# Minibinder mutations against a DUF1330 protein

The target was a DUF1330 domain-containing protein from Actinomycetota.

Target sequence: MGIKPTKEQITAFLAAPTSGPIHMVNLLKYKAKTSSDKSGEASYNKYGENVLKMVTERGGKIVWHGKPMGVLIGDNEADKWDYIVIIEYPSRDAFIEMTSAPKYDEIHGDREDGLERTALIPTRPFTVQA

Starting minibinder, the first reference: SLDNLTPEENQRLTDLGADVFLLNRAKLSQAHQIRKDAKEGKASPEKTARQKAKLARIKKAFAKADSIYLFYVALLEAQ

Structure prediction before any mutation:
Amino acid sequence: MGIKPTKEQITAFLAAPTSGPIHMVNLLKYKAKTSSDKSGEASYNKYGENVLKMVTERGGKIVWHGKPMGVLIGDNEADKWDYIVIIEYPSRDAFIEMTSAPKYDEIHGDREDGLERTALIPTRPFTVQA
Amino acid sequence: SLDNLTPEENQRLTDLGADVFLLNRAKLSQAHQIRKDAKEGKASPEKTARQKAKLARIKKAFAKADSIYLFYVALLEAQ
């Protein structure tokens, strides 16, 4: 279980037809402790504070987040996440630009240090019909 | 222009962009690992030298990929 995309995953993301906002669904599993003997959650939260500033500067926002209560249906190990957050970016290009910006270079280590594994799932938001 | 790409142009642009993205990530991750190993007392002169040589190769590959990508974008924009 990795915390970085494969070539196939990033190629599919870049090739997908999309216009307008995207919602990036983050499923996060923290390390118990980082190599600096801090909690993985604390390390990820430091990254989260800094990346949220970068997200907001680009017109994005948190649209939902929550701490899972456990797994009701699924695999009790593979589907057990510690935190779920959905970030809106105004476009796919905004996400790509942010993660390529020099400021991101300064903060990304806290993400790598804090996460045991993750799934990052790009979605195209749409309204639920009444 | 970038608004009217053929499927072949779109595929090439996408493949080049994916390479740049992944090489930039590899560059950042390798640099972070070198600093982390030093902080944690897991470094040695021999390990650090190998890690820095790998980082230099990644940086060179990134610069080349980025140049190719930017050239291709400029070519498409001139159409």
């Amino acid at each position: 279980m990795g915390i970085k995309p494969t070539k196939e995953q990033i190629t599919a993301f870049l090739a997908a037809p999309t216009s307008g906002p995207i919602h990036m669904v983050n499923l996060l599993k923290y390390k118990a402790k980082t190599s600096s003997d801090k909690s993985g959650e604390a390390s990820y939260n430091k990254y989260g504070e800094n990346v949220l500033k970068m997200v907001t500067e680009r017109g994005g926002k948190i649209v939902w987040h929550g701490k899972p209560m456990g797994v009701l249906i699924g695999d009790n190990e593979a589907d057990k996440w510690d935190y779920i957050v959905i970030i809106e970016y105004p476009s796919r290009d905004a996400f790509i630009e942010m993660t390529s910006a020099p400021k991101y270079d300064e903060i990304h280590g806290d993400r790598e240090d804090g996460l045991e594994r993750t799934a990052l799932i790009p979605t195209r938001p749409f309204t639920v019909q009444a | 222009s970038l608004d009217n790409l053929t499927p072949e142009e779109n595929q090439r642009l996408t493949d080049l962009g994916a390479d740049v993205f992944l090489l930039n990530r590899a560059k950042l991750s390798q640099a972070h690992q070198i600093r982390k190993d030093a902080k944690e007392g897991k470094a040695s002169p021999e390990k650090t030298a190998r890690q820095k040589a790998k980082l230099a190769r990644i940086k060179k590959a990134f610069a080349k990929a980025d140049s190719i990508y930017l050239f291709y974008v400029a070519l498409l924009e001139a159409q």

All structures and binding changes were predicted by a computational model, not measured.

## 1. Arg25Ala

With Arg25Ala, the binder was predicted to bind the target about equally well. Arg25, on the binder's first helix, had placed its positive charge near target Arg111, whereas alanine made no lasting contact. Elsewhere, binder Leu28 and His32 gained contacts with target His108, and binder Arg35 hydrogen-bonded to the backbone of target Asp105. Neither these additions nor any relief of charge repulsion gave a net benefit, and the starting design remained the reference.

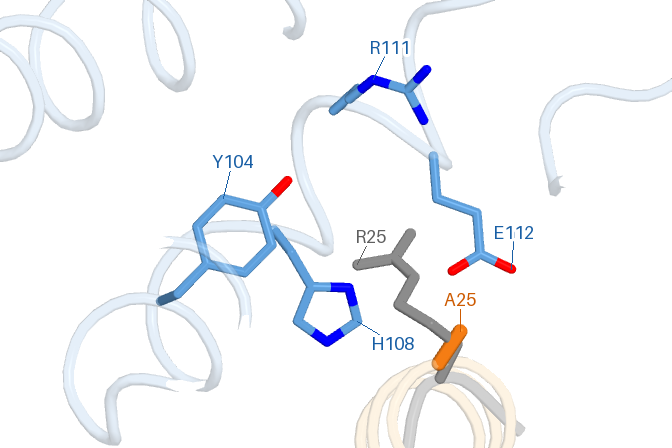
Arg25Ala is shown with the old side chain in gray, the new one in orange, and target Tyr104, His108, Arg111 and Glu112 in blue. Throughout, dashed lines are the polar contacts of just the one model drawn; the text follows the consensus of the predictions, so the two can differ.

## 2. Ser29Arg and Glu40Asp

According to the model, Ser29Arg with Glu40Asp likely diminished binding. Binder Ser29 had hydrogen-bonded to target Lys4 and Glu112, and binder Glu40 to target Ser35. The mutant could not be placed reliably on the target. Arginine may have been repelled by that lysine, or the shorter aspartate may have fallen short of its partner, but the effects could not be separated. Neither mutation was kept.

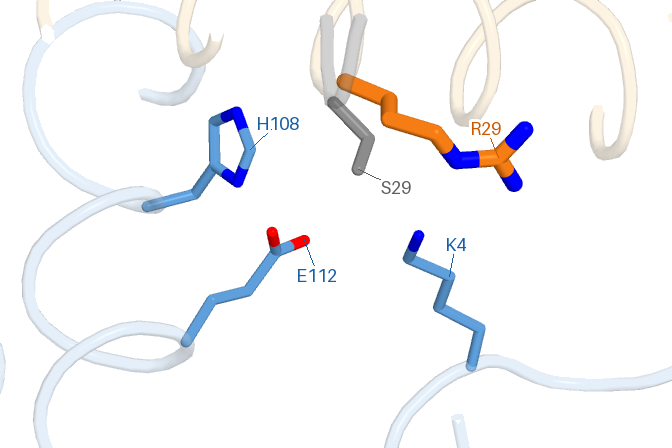
Ser29Arg is shown with target Lys4, His108 and Glu112.

## 3. Phe21Val

Phe21Val was flagged for a possible loss of predicted affinity. The binder's phenylalanine ring had rested against target Ile10 and Ile96, hydrophobic residues on separate helices. With valine, no dependable binding arrangement emerged, probably because a short, branched side chain could not cover the same surface as an aromatic ring. Phe21 stayed.

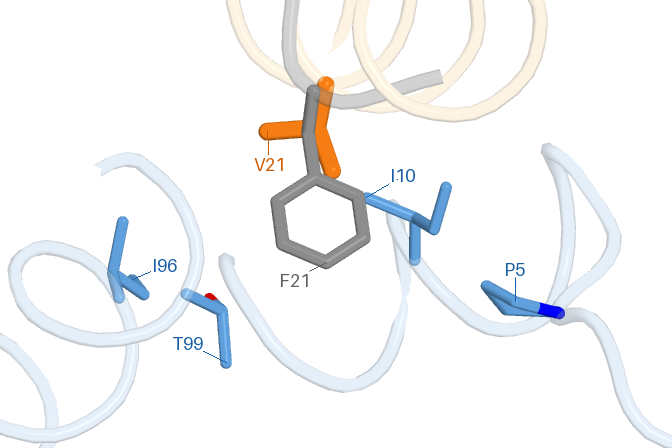
Phe21Val is shown with target Pro5, Ile10, Ile96 and Thr99.

## 4. Asp19Arg

After Asp19Arg, the complex was expected to form less readily. Binder Asp19 had made a salt bridge with target Lys7, and the mutant's position on the target was uncertain. Reversing the charge presumably turned an attraction into a repulsion. The reference kept its aspartate.

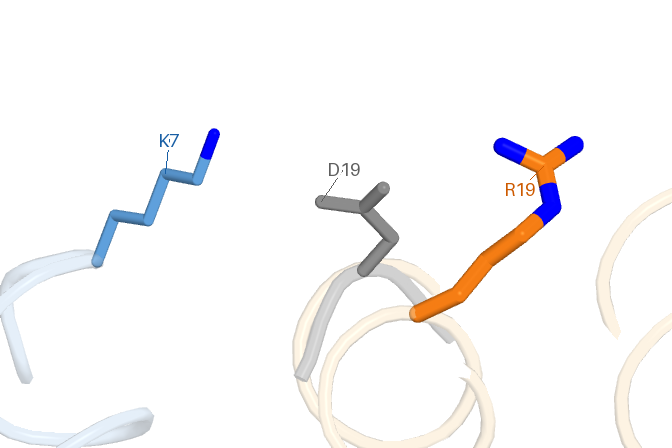
Asp19Arg is shown with target Lys7.

## 5. His32Thr

With His32Thr, the model indicated that affinity would probably decrease. Binder His32 had lain against target Gly109 and hydrogen-bonded to target Asp113. Threonine can also form hydrogen bonds, but it may have lacked the reach here; the modelled complex was too uncertain to confirm this. The mutation was dropped.

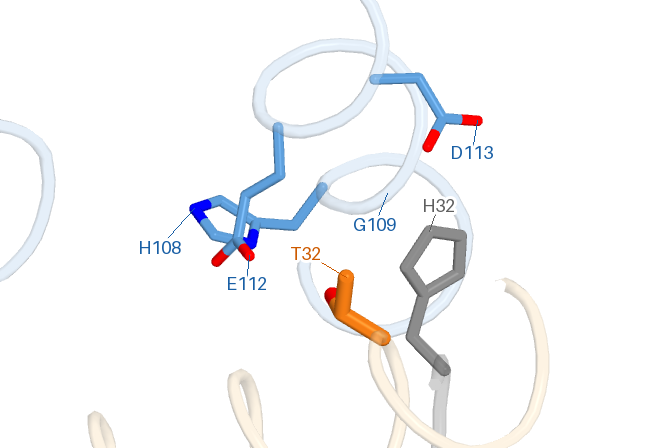
His32Thr is shown with target His108, Gly109, Glu112 and Asp113.

## 6. Asp15Ser and Leu28Asn

Compared with the reference, the mutant carrying Asp15Ser and Leu28Asn was predicted to bind better. Binder Asp15 had only grazed target Lys7, whereas serine hydrogen-bonded to it. Binder Leu28 had leaned on target Asp105 and His108; asparagine instead sat against target Pro102 and Asp105 and hydrogen-bonded to the backbone of target Ser100.

The binder also shifted on the target. Its Phe21 reached target Thr99, its Asn24 bonded to the backbone of target Ser100, and its Arg25 formed a salt bridge with target Asp105. In exchange, binder Thr14 lost contact with target Thr11, and binder Leu22 with target Thr6 and Ile10. The new polar contacts plausibly outweighed the lost packing, although neither mutation could be credited alone. The double mutant became the reference.

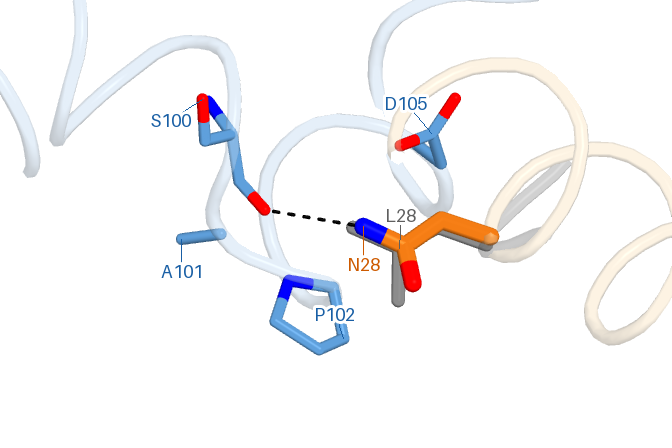
Leu28Asn is shown with the two binders overlaid, beside target Ser100, Ala101, Pro102 and Asp105.

## 7. Ala18Pro and Asp19Ala

With Ala18Pro and Asp19Ala together, the binder was predicted to bind far worse. Binder Ala18 had nestled against target Ile10 and Thr11, next to the salt bridge from binder Asp19 to target Lys7. The mutant had no well-defined placement. Proline lacks the backbone NH that a helix needs, and alanine cannot form a salt bridge, so either mutation could have contributed. Both were discarded.

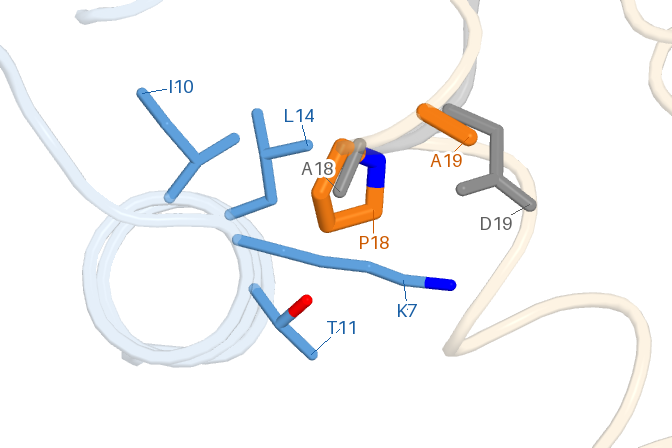
Ala18Pro and Asp19Ala are shown with the two binders overlaid, beside target Lys7, Ile10, Thr11 and Leu14.

## 8. Thr14Ser

By the model's account, Thr14Ser likely enhanced binding by a large margin. Binder Thr14 had touched target Leu14 and Ala15. Serine kept those contacts, added target Thr11 and hydrogen-bonded to the backbone of target Ala15, as binder Asn10 now did too. Removing threonine's methyl group may have let the hydroxyl turn toward that backbone and the helices fit more closely. Ser14 was carried forward.

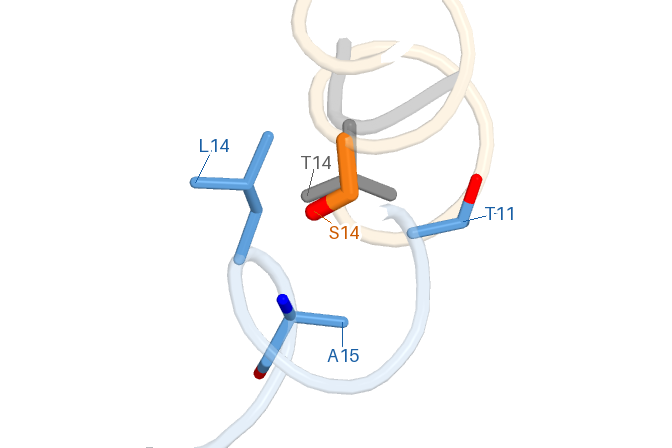
Thr14Ser is shown with target Thr11, Leu14 and Ala15.

## 9. Asn10Phe

For Asn10Phe, the prediction pointed to a possible affinity loss. Phenylalanine still touched target Ala15, but it could not reproduce the hydrogen bond from binder Asn10 to that residue's backbone. This loss seemed to outweigh new packing between binder Arg25 and target Asp105 and a new salt bridge between binder Arg35 and target Glu106. Asn10 was retained.

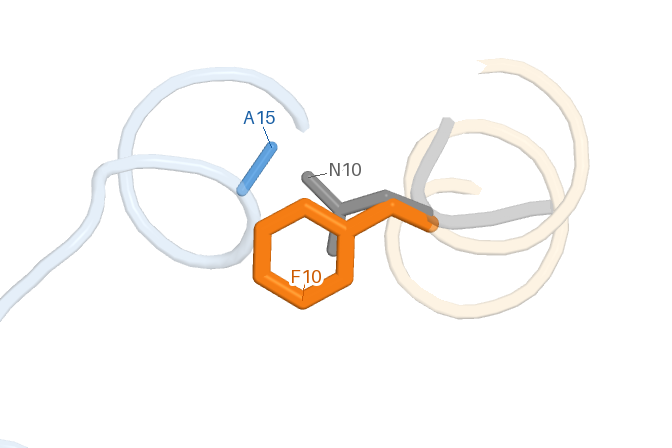
Asn10Phe is shown with target Ala15.

## 10. Ala18Gln

Once the binder carried Ala18Gln, the complex was expected to form far less readily. The methyl group of binder Ala18 had fitted against target Ile10 and Thr11, and the model found no convincing fit for glutamine. A long, polar side chain probably had too little room between the helices. The reference was unchanged.

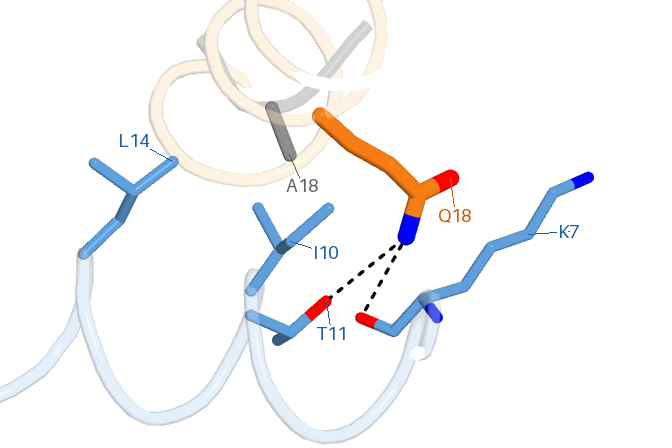
Ala18Gln is shown with target Lys7, Ile10, Thr11 and Leu14.

## 11. Ala18Ile

In the case of Ala18Ile, a steep fall in affinity was computed to be likely. Alanine's fit against target Ile10 and Thr11 again gave way to an unresolved complex. Because hydrophobic isoleucine fared poorly just as polar glutamine had, size seemed a better explanation than polarity. The binder kept Ala18.

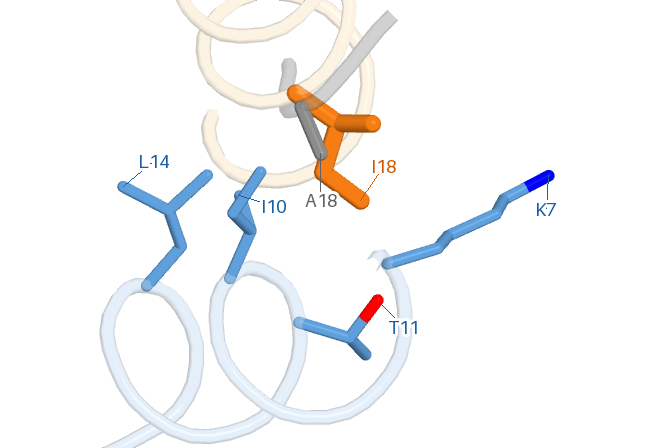
Ala18Ile is shown with target Lys7, Ile10, Thr11 and Leu14.

## 12. Leu22His

Next to the reference, the Leu22His mutant was predicted to bind worse. Binder Leu22 had rested on target Lys7. Histidine preserved that contact and added a hydrogen bond to the lysine's backbone, while binder Arg35 paired with target Glu106. These contacts did not explain the decline, though partly burying a polar ring may have cost more than the bond returned. Leu22 stayed.

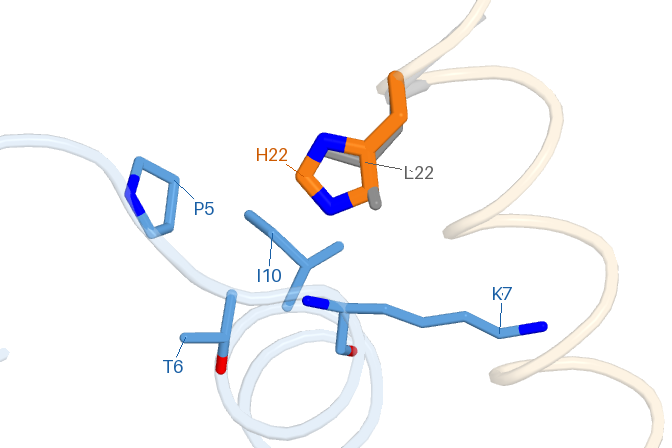
Leu22His is shown with target Pro5, Thr6, Lys7 and Ile10.

## 13. Ser15Gln

With Ser15Gln, the binder was expected to bind about as well as before. Binder Ser15 had hydrogen-bonded to target Lys7, whereas glutamine lay against target Thr11. The exchange appeared roughly even, suggesting that this hydrogen bond was replaceable. The reference retained serine.

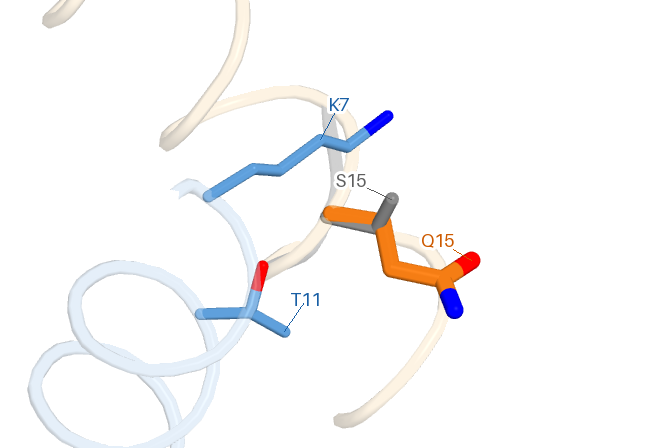
Ser15Gln is shown with target Lys7 and Thr11.

## 14. Phe21Tyr

The model suggested that Phe21Tyr likely enhanced binding. Tyrosine preserved the ring's contacts with target Ile10, Ile96 and Thr99 and added a hydrogen bond to that threonine. An aromatic ring with a polar tip apparently suited a hydrophobic patch with a polar edge.

Binder Arg25 also packed against target Asp105, and binder Arg35 formed a salt bridge with target Glu106. Both contacts had appeared with Asn10Phe as well, making the hydroxyl the likelier source of the gain. Tyr21 entered the reference.

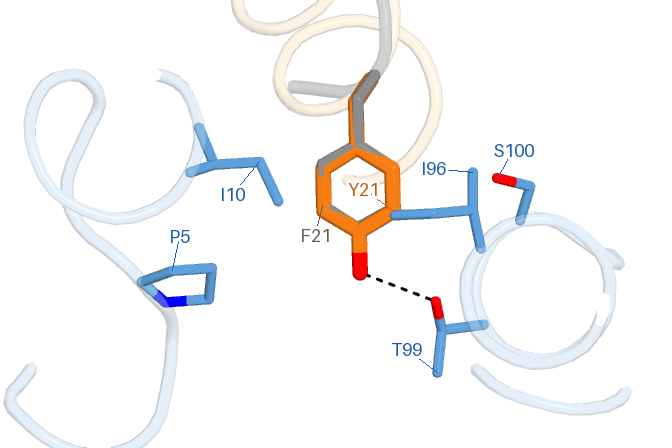
Phe21Tyr is shown with target Pro5, Ile10, Ile96, Thr99 and Ser100.

## 15. Ser29Arg

On its own, Ser29Arg registered as possibly neutral for predicted affinity. Binder Ser29 now only brushed target Asp105. Arginine made fuller contact with that aspartate but approached the positive charge of target Lys4, and the effects may have cancelled. Because the binder had shifted since mutant 2, this result did not establish Glu40Asp as the cause of that earlier loss. Ser29 remained.

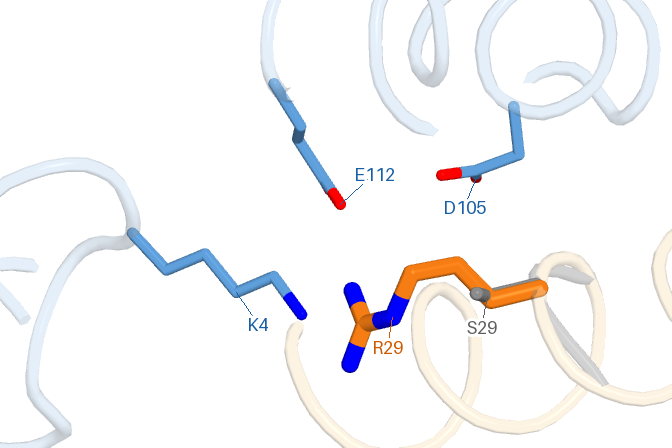
Ser29Arg is shown with target Lys4, Asp105 and Glu112.

## 16. Ala18Trp and His32Tyr

After Ala18Trp and His32Tyr, the complex was predicted to form far less readily. Binder Ala18 had sat against target Ile10 and Thr11, and binder His32 against target Glu106; the mutant's contacts could not be assigned with confidence. Crowding by tryptophan would agree with the glutamine and isoleucine results, although the tyrosine may also have contributed. Neither mutation was adopted.

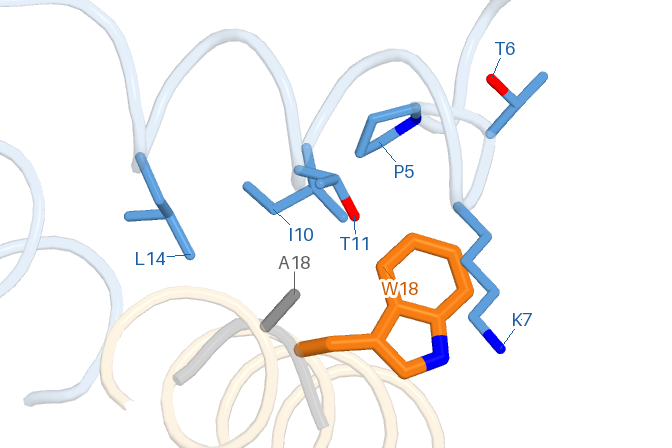
Ala18Trp is shown with target Pro5, Thr6, Lys7, Ile10, Thr11 and Leu14.

## 17. Leu22Asn

With Leu22Asn, the model indicated that affinity would probably drop sharply. Where binder Leu22 had packed against target Lys7, asparagine only skimmed target Lys7 and Ile10. Added contact between binder Asn10 and target Ala15 did not compensate. Together with the histidine result, this suggested a preference for a nonpolar side chain, perhaps to cover the hydrocarbon portion of the lysine. Leucine was kept.

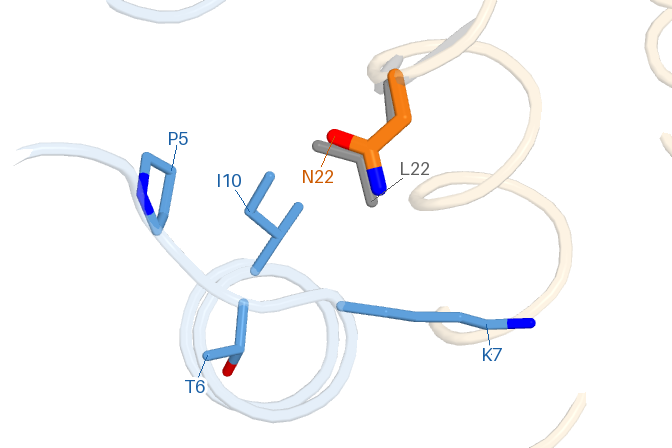
Leu22Asn is shown with target Pro5, Thr6, Lys7 and Ile10.

## 18. Tyr21Gln and Arg25Gln

Relative to the reference, the mutant with Tyr21Gln and Arg25Gln was predicted to bind far worse. Binder Gln21 still touched target Ile10 but lost tyrosine's contacts with target Ile96 and Thr99. Binder Arg25 had bonded to the backbone of target Thr99, lain against target Tyr104 and formed a salt bridge with target Asp105; its replacement touched only target Pro5.

The binder shifted, gaining contacts with target His108 and Lys4. Its Leu22 left target Lys7, and its Asn24 and Asn28 lost their bonds to the backbone of target Ser100. The ring and the arginine may have jointly held the binder in position, but their shares were not separated. Both mutations were rejected.

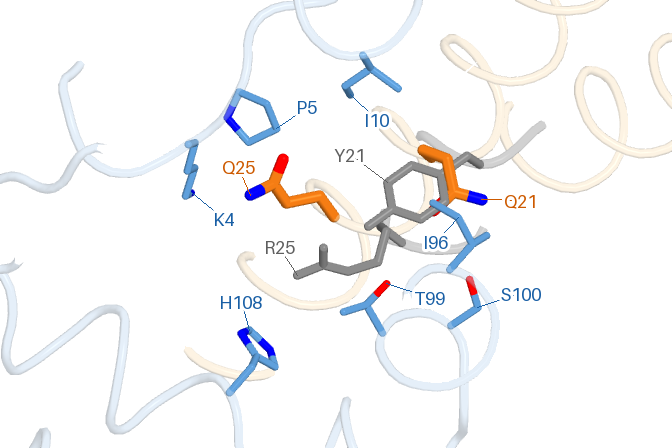
Tyr21Gln and Arg25Gln are shown with target Lys4, Pro5, Ile10, Ile96, Thr99, Ser100 and His108.

## The design and the target's preferences

The best design was mutant 14, which carried Thr14Ser, Asp15Ser, Phe21Tyr and Leu28Asn. It was predicted to bind far better than the starting design, and its interface was modelled with confidence.

Final sequence: SLDNLTPEENQRLSSLGADVYLLNRAKNSQAHQIRKDAKEGKASPEKTARQKAKLARIKKAFAKADSIYLFYVALLEAQ

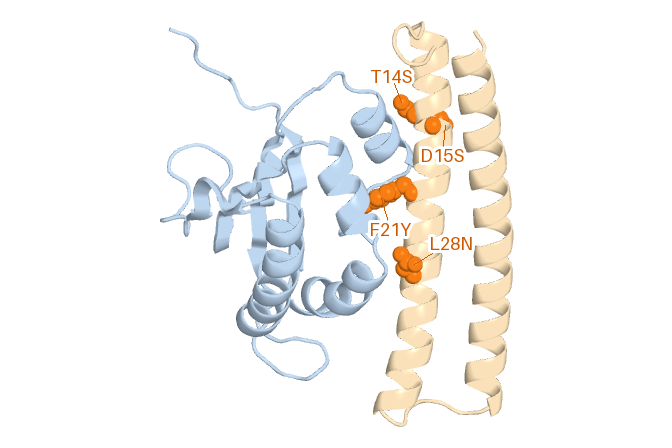
The whole final complex is shown with the target in pale blue, the binder in pale orange, and side chains that differ from the start as orange spheres.

The binder's first helix carried the interface. Against the target's N-terminal helix, the predictions favored small side chains at binder positions 14 and 18: serine to bond with the backbone of target Ala15, and alanine to fit against target Ile10 and Thr11. They also favored a hydrogen-bonding Asn10 on the binder, along with an acidic Asp19 and a nonpolar Leu22 beside target Lys7.

Further along, the predictions favored an aromatic ring at binder position 21, preferably tyrosine, spanning target Ile10, Ile96 and Thr99. Polar binder residues Asn24, Arg25 and Asn28 engaged the target's backbone at Thr99 and Ser100, while binder Arg25 and Arg35 paired with target Asp105 and Glu106, although the separate value of these contacts was not established. Binder positions 15 and 29 tolerated glutamine and arginine, respectively, in this arrangement.

The predictions argued against bulk at binder position 18, a positive charge at 19, loss of the ring at 21 and polar replacements at 22. They also disfavored phenylalanine at 10 and, in the starting arrangement, threonine at 32.